# Tuning a nanobody against a Puniceispirillum hydroxypyruvate isomerase

Target sequence: MKAVYIFMASLWLVIMPHHVSASNLDAVTKAQLQTTMITFLEEAADEAGAFGVIERDTGVRVAVFPGAIHPRIIPYGTDYFLCIEMFDAAGKKYEADFLVRNGTNGWMVVDVMMNQRDLLRKAIANSGS

Starting nanobody (VHH): QVQLVESGGGLVQAGGSLRLSCAASGFIFSKSYMYWYRQAPGKEREWVAAIISSGGITRYADSVKGRFTISRDNAKNTVYLQMNSLKPEDTAVYYCNVLGRGGSGSAAQYWGQGTQVTVSA

A model of the two together, with the target as the first chain:
Amino acid sequence: MKAVYIFMASLWLVIMPHHVSASNLDAVTKAQLQTTMITFLEEAADEAGAFGVIERDTGVRVAVFPGAIHPRIIPYGTDYFLCIEMFDAAGKKYEADFLVRNGTNGWMVVDVMMNQRDLLRKAIANSGS
Amino acid sequence: QVQLVESGGGLVQAGGSLRLSCAASGFIFSKSYMYWYRQAPGKEREWVAAIISSGGITRYADSVKGRFTISRDNAKNTVYLQMNSLKPEDTAVYYCNVLGRGGSGSAAQYWGQGTQVTVSA
Repeated sequence: MKAVYIFMASLWLVIMPHHVSASNLDAVTKAQLQTTMITFLEEAADEAGAFGVIERDTGVRVAVFPGAIHPRIIPYGTDYFLCIEMFDAAGKKYEADFLVRNGTNGWMVVDVMMNQRDLLRKAIANSGS
Repeated sequence: QVQLVESGGGLVQAGGSLRLSCAASGFIFSKSYMYWYRQAPGKEREWVAAIISSGGITRYADSVKGRFTISRDNAKNTVYLQMNSLKPEDTAVYYCNVLGRGGSGSAAQYWGQGTQVTVSA
């Protein structure tokens, strides 16, 4: 048991015994999608490493930074939703959902939904995925 | 191959101090986000501290601000958590986490095995 998590650093596709049927991607594609999301965050980060968001309920700009990547990737038509936890300076958790598309020049982020889990659930339900 | 190994946990009385270490290998250390998380029994994992980029920028959860200090030594590929003025509510397994790039340039997130910190009243 101990050796399993040590040797799974590059094989995060196999670290989840919960086989979520909504994400059946090969290892290379999963890595490309996650790399796309993280690259977007790195390029959008300010010099403090924070990603700025405007909360929909308050209109207040909040500085957040990336945390734990959620392992499930959800198909949405020909696109994919990826989820990552993000945190503000107080440790409050935000859930960010990224819509990633294979465009003409490769994978790219085409939509960002910050703390919009109800909208995500509606989008998934309507796509039949 | 990415590896993260935490050490420095143990039993300490309230008001005491501990220094955690996380030895890292197999990724581009200077371009990574490095974190400490903790998980107490029966609770969700919570973020504790972050050190971003090459170590010039740090962030802390409010519950540890002023008591804990994250730092990194890029020459030793090691991140530290200095924990002072420890309280019983700091009792948890502490995990090192990196969001970074491997040798191929692919971004990924890696977790260590964790180290137990127990603070007695």

The target is hydroxypyruvate isomerase from Puniceispirillum, or possibly one domain of it. Every structure and binding effect described here is inferred by computation, not measured. Residues are numbered sequentially along each chain rather than by an antibody scheme.

The site has a helical side, where target T35, I38, T39 and E42 meet the nanobody's CDR3 loop. Beside it, the target's F65–I69 stretch offers both nonpolar surface and backbone groups for hydrogen bonds. Target E85, F87, A90 and G91 meet the nanobody's framework. Each round mutates the best design so far and is compared with it.

## Round 1: R101Y/Q109F

R101Y/Q109F, both in CDR3, is predicted to be very harmful. Binder R101 normally forms a salt bridge with target E42 and a hydrogen bond with target T39, while binder Q109 hydrogen-bonds to the backbone of target G67 and I69. The mutant cannot be placed reliably on the target, plausibly because the rings supply neither the charge nor the amide. The starting design stays.

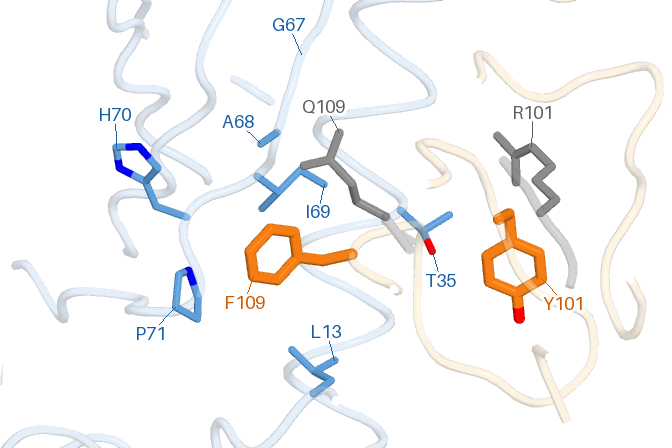
R101Y/Q109F near target T35 and G67–P71, with old side chains in gray, new ones in orange and target residues in blue. Here and below, any dashes link polar atoms that lie close in one sampled model; some don't hold up in repeat predictions, and the text doesn't count them.

## Round 2: Y35L/A108E

With Y35L/A108E, the nanobody is expected to be a much weaker binder. Its Y35, in CDR1, rests against target F65 and P66 and hydrogen-bonds to the latter's backbone, which a leucine side chain cannot do. Binder A108 has no lasting contact, though a new charge there could also matter. No convincing complex emerges, and both mutations are dropped.

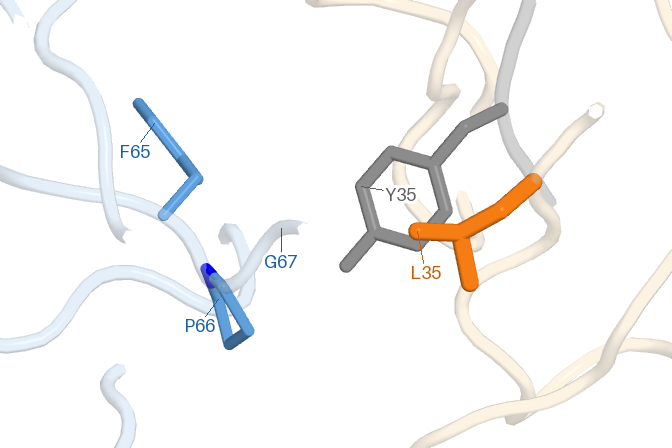
Y35L beside target F65, P66 and G67.

## Round 3: Y33W/R101D

Y33W/R101D is predicted to do serious harm and is discarded. Tryptophan enlarges the CDR1 ring lying against target P66, and aspartate puts a negative charge where arginine paired with target E42. Repulsion is a reasonable guess, but the mutant's position is too uncertain to check.

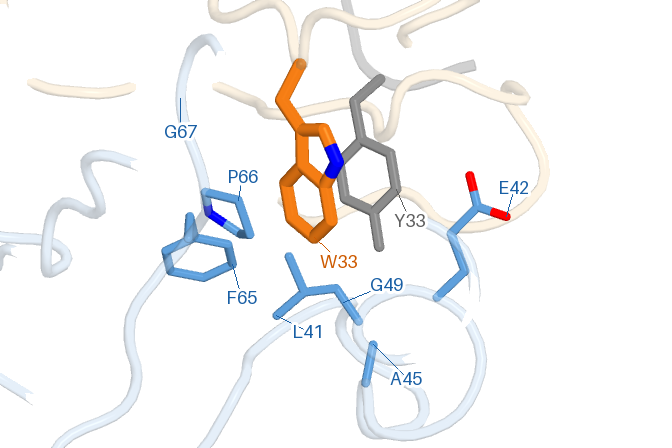
Y33W with target E42, G49, F65 and P66.

## Round 4: L99R/Y110F

The CDR3 pair L99R/Y110F is expected to give a far weaker binder. Binder L99 sits in a nonpolar patch of target I38, P66 and I69, whereas binder Y110 has no regular partner. Burying a charge in that patch is probably costly, although there is no dependable bound model to show it. The starting design remains the best so far.

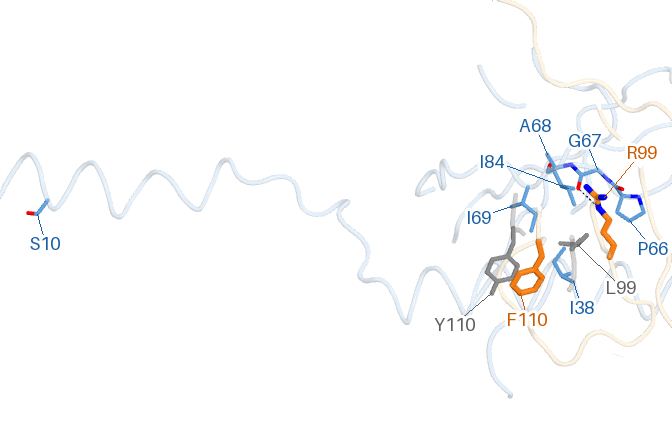
L99R/Y110F with target I38, P66, I69 and I84.

## Round 5: Y35H/I57Y

Y35H/I57Y is predicted to be helpful and becomes the best design so far. Histidine keeps the hydrogen bond to the backbone of target P66, unlike anything leucine could offer, and its packing shifts to target G67. In CDR2, isoleucine touched target A48, and the larger tyrosine reaches target E47 too.

Elsewhere, binder Y37 gains a hydrogen bond to target E85, and binder W111 meets target A68. Binder L99 loses contact with target P66, and binder Q109 loses its bond to target G67. Neither mutation can be credited alone.

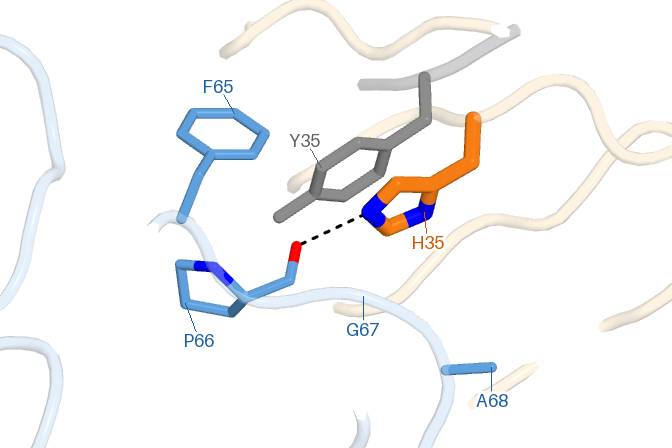
Y35H along target F65–A68.

## Round 6: Y33R/R101L

A much weaker binder is expected from Y33R/R101L, so it is set aside. The pair removes the aromatic ring against target P66 and the positive charge facing target E42. Either loss could explain why no clear binding arrangement is found.

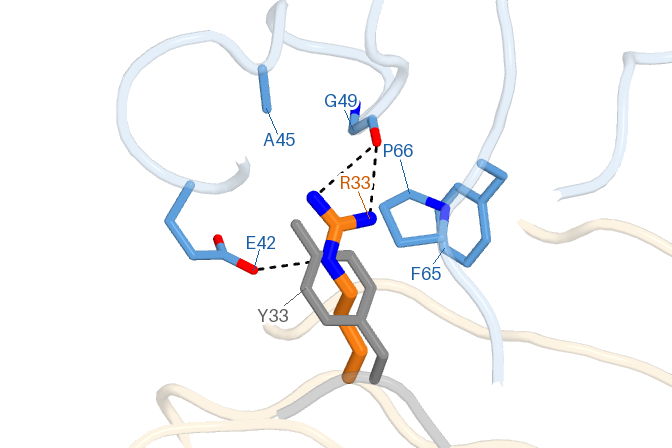
Y33R near target E42, A45, G49, F65 and P66.

## Round 7: R101H/A107H

R101H/A107H is predicted to be strongly harmful and is not kept. Histidine is shorter than arginine and mostly neutral, making it a poor partner for target E42. Binder A107 nestles against target Q34, T35 and I38, with its backbone hydrogen-bonded to that threonine, so a ring may crowd the helix. The new contacts cannot be assigned with confidence.

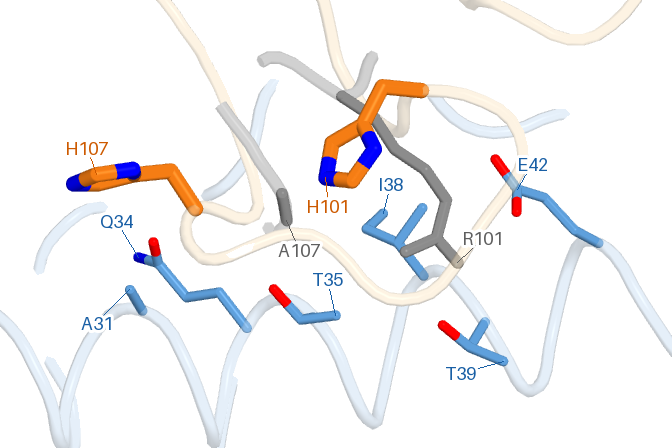
R101H/A107H beside target Q34, T35, I38, T39 and E42.

## Round 8: R101K/Q109L

The R101K/Q109L variant is expected to bind far more weakly and is dropped. Lysine keeps the charge facing target E42 but lacks arginine's reach and broad hydrogen-bonding group. Leucine cannot replace glutamine's bond to the backbone of target I69. With no trustworthy complex and both changes made together, whether lysine alone would serve stays open.

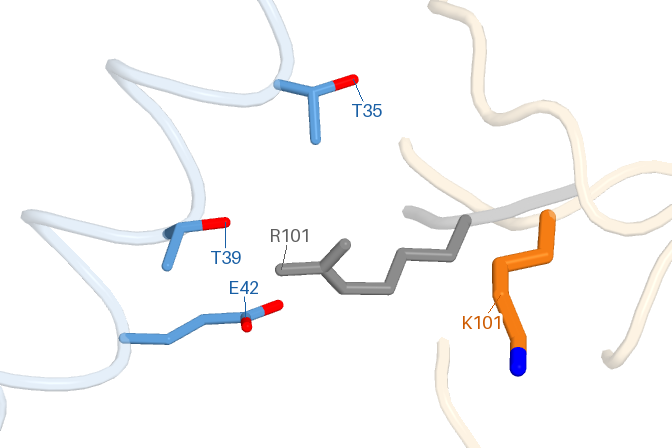
R101K laid onto the earlier design's pose, near target T35, T39 and E42.

## Round 9: N97H/A107L

N97H/A107L is predicted to be very harmful, leaving the round 5 design in place. Binder N97 only grazes target A68, while binder A107 lies close against the helix around target T35. The variant finds no well-defined placement. As in round 7, extra bulk at binder position 107 is a suspect, but it is not tested alone.

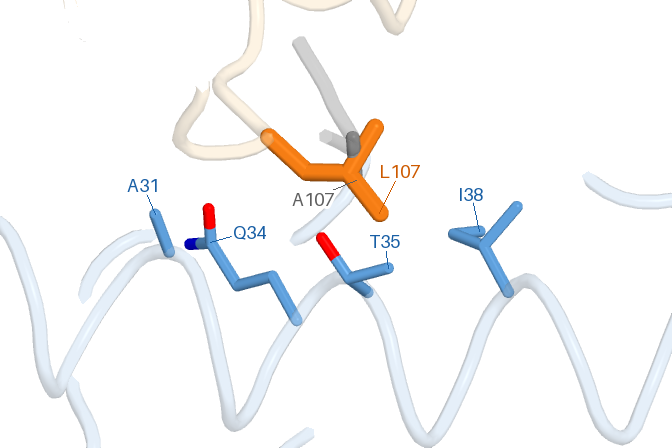
A107L laid onto the earlier design's pose, near target A31, Q34, T35 and I38.

## Round 10: R59I/N97F

R59I/N97F is expected to make a stronger binder, and both mutations carry forward. In CDR2, arginine lay against target F65, and isoleucine extends that contact to target F87, D88 and A89. In CDR3, phenylalanine covers target G67 and A68, where asparagine hardly made contact. Better nonpolar packing is a likely explanation.

The neighbors adjust as well. Binder Y57 trades target A48 for F65 and A89, and binder H35 leaves target G67. At target A90, packing by binder D62 gives way to a hydrogen bond from binder K65 to the backbone.

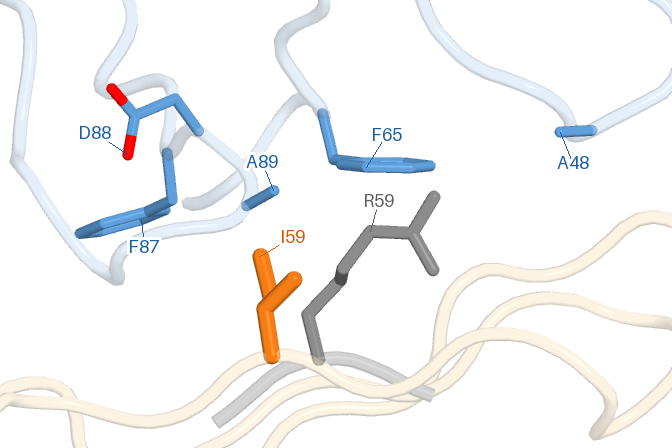
R59I among target F65, F87, D88 and A89.

## Round 11: H35Y/R101H

H35Y/R101H is predicted to be highly harmful and is rejected. The restored tyrosine still bonds to the backbone of target P66 and lies against target P66 and G67. Binder H101, however, only brushes target E42, losing the salt bridge and the bond to target T39. Binder A107 also lets go of target Q34 and T35.

New contacts from binder Y37 to target A68 and binder A108 to target Q34 apparently do not compensate. The losses along the helix point toward R101H, though the reversal may contribute.

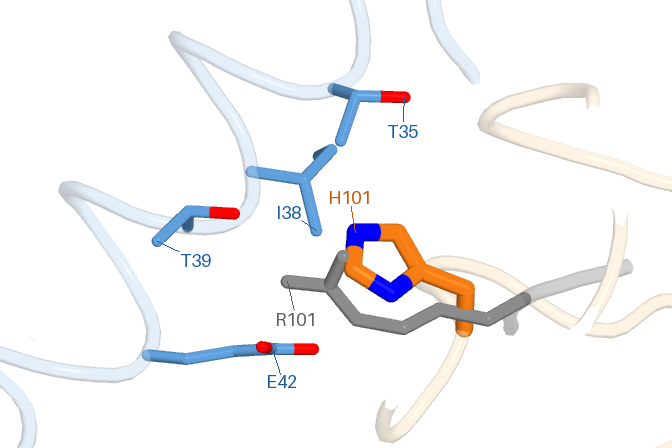
R101H facing target T35, I38, T39 and E42.

## Round 12: I52V/Q109L

I52V/Q109L is expected to yield a much weaker binder, so the round 10 design stands. Valine trims a CDR2 side chain touching target A48 and F65, and leucine removes the amide that bonds to target I69. The bound geometry is unresolved, but sharing Q109L with round 8 suggests that the amide matters.

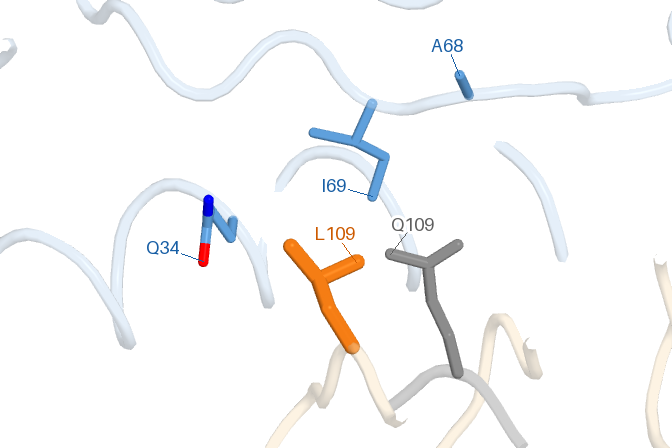
Q109L near target Q34, A68 and I69.

## Round 13: I59R/L99F

The prediction for I59R/L99F is severe harm, and neither mutation is retained. The first gives up the isoleucine that spans target F65 and F87–A89. The second stays nonpolar but may be too bulky for the space between target I38, P66 and I69. Without a reliable complex, both readings are tentative.

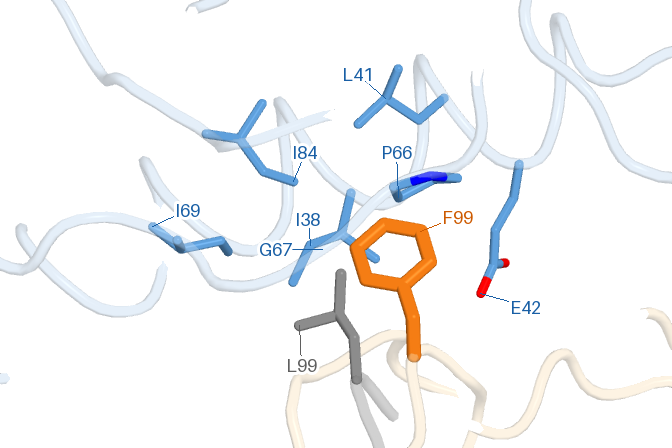
L99F among target I38, L41, P66, I69 and I84.

## Round 14: I52W/Q109D

With I52W/Q109D, binding is expected to be far weaker, and the pair is discarded. Tryptophan may overfill the space by target A48 and F65. Aspartate is shorter than glutamine and cannot donate a side-chain hydrogen bond, which may cost the link to target I69. Modelling gives no settled arrangement to distinguish these effects.

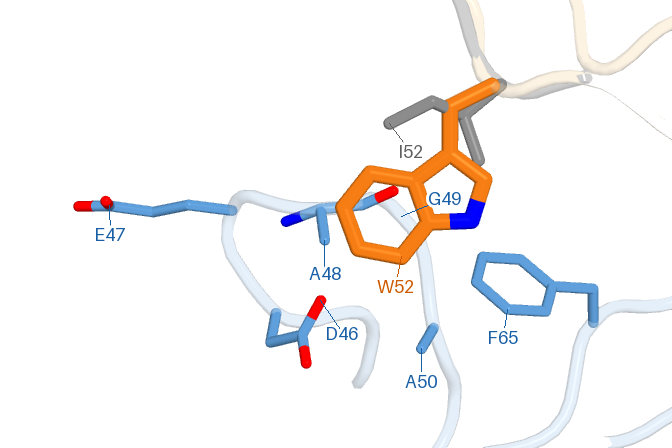
I52W laid onto the earlier design's pose, near target D46–A50 and F65.

## Round 15: G55D/S106P

G55D/S106P is predicted to be very helpful and becomes the best design so far. In CDR3, proline rests against target T35, which serine only skimmed. In CDR2, aspartate just reaches target A48, where glycine had no consistent contact. Binder Y37 adds packing against target A68, but binder R101 loses its bond to target T39, and binder A107 its packing against target Q34 and T35.

These contacts do not explain so large a gain. Proline may stiffen CDR3 in a suitable shape, but its effect is not separated from that of G55D.

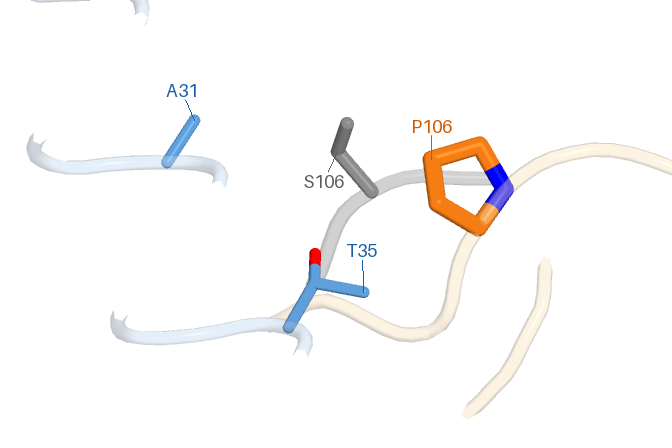
S106P beside target A31 and T35.

## Round 16: M34L/S53G

M34L/S53G is predicted to be harmless, with binding essentially unchanged. Neither binder position holds a contact with the target before or after, which fits the neutral result. The mutations are not carried forward.

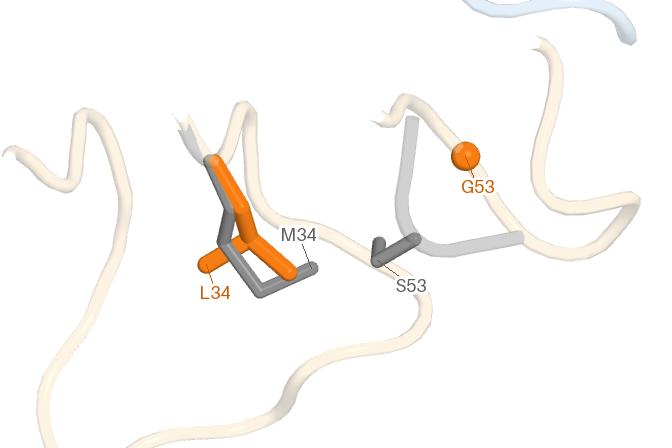
M34L/S53G with the old binder laid onto the new pose and no target residue close enough to draw.

## The resulting design: Y35H/G55D/I57Y/R59I/N97F/S106P

The best design overall comes from round 15 and includes the mutations of rounds 5 and 10. It is expected to be a much stronger binder than the starting nanobody, and its interface is modelled with confidence.

Final sequence: QVQLVESGGGLVQAGGSLRLSCAASGFIFSKSYMHWYRQAPGKEREWVAAIISSDGYTIYADSVKGRFTISRDNAKNTVYLQMNSLKPEDTAVYYCFVLGRGGSGPAAQYWGQGTQVTVSA

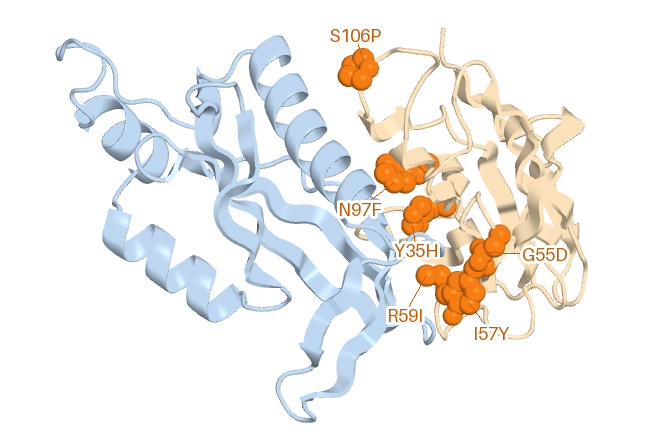
The whole final complex, with the target in pale blue, the binder in pale orange and side chains that differ from the start as orange spheres.

## What this target wants from a binder

The predictions favor side chains that hydrogen-bond to the target's exposed backbone: binder H35 to target P66, binder Y37 to target A68, binder Q109 to target I69 and binder Y33 to target G49.

Around those bonds, they favor well-fitted nonpolar and aromatic groups. Binder Y33, I52, Y57 and I59 gather around target F65, and binder H35, W47 and I59 meet target F87. Binder F97 covers target G67 and A68, while binder L99 fits between target I38, P66 and I69.

At the helix, the favored design has binder R101 paired with target E42, and compact binder P106 and A107 by target T35. The proline's predicted benefit comes together with binder D55.

The changes to avoid are replacing binder R101 or Q109, enlarging binder A107, and putting charge or a ring at binder position 99. Every variant that does so is predicted to bind much more weakly, although each carries a second mutation, so the repeated patterns are firmer evidence than any single round.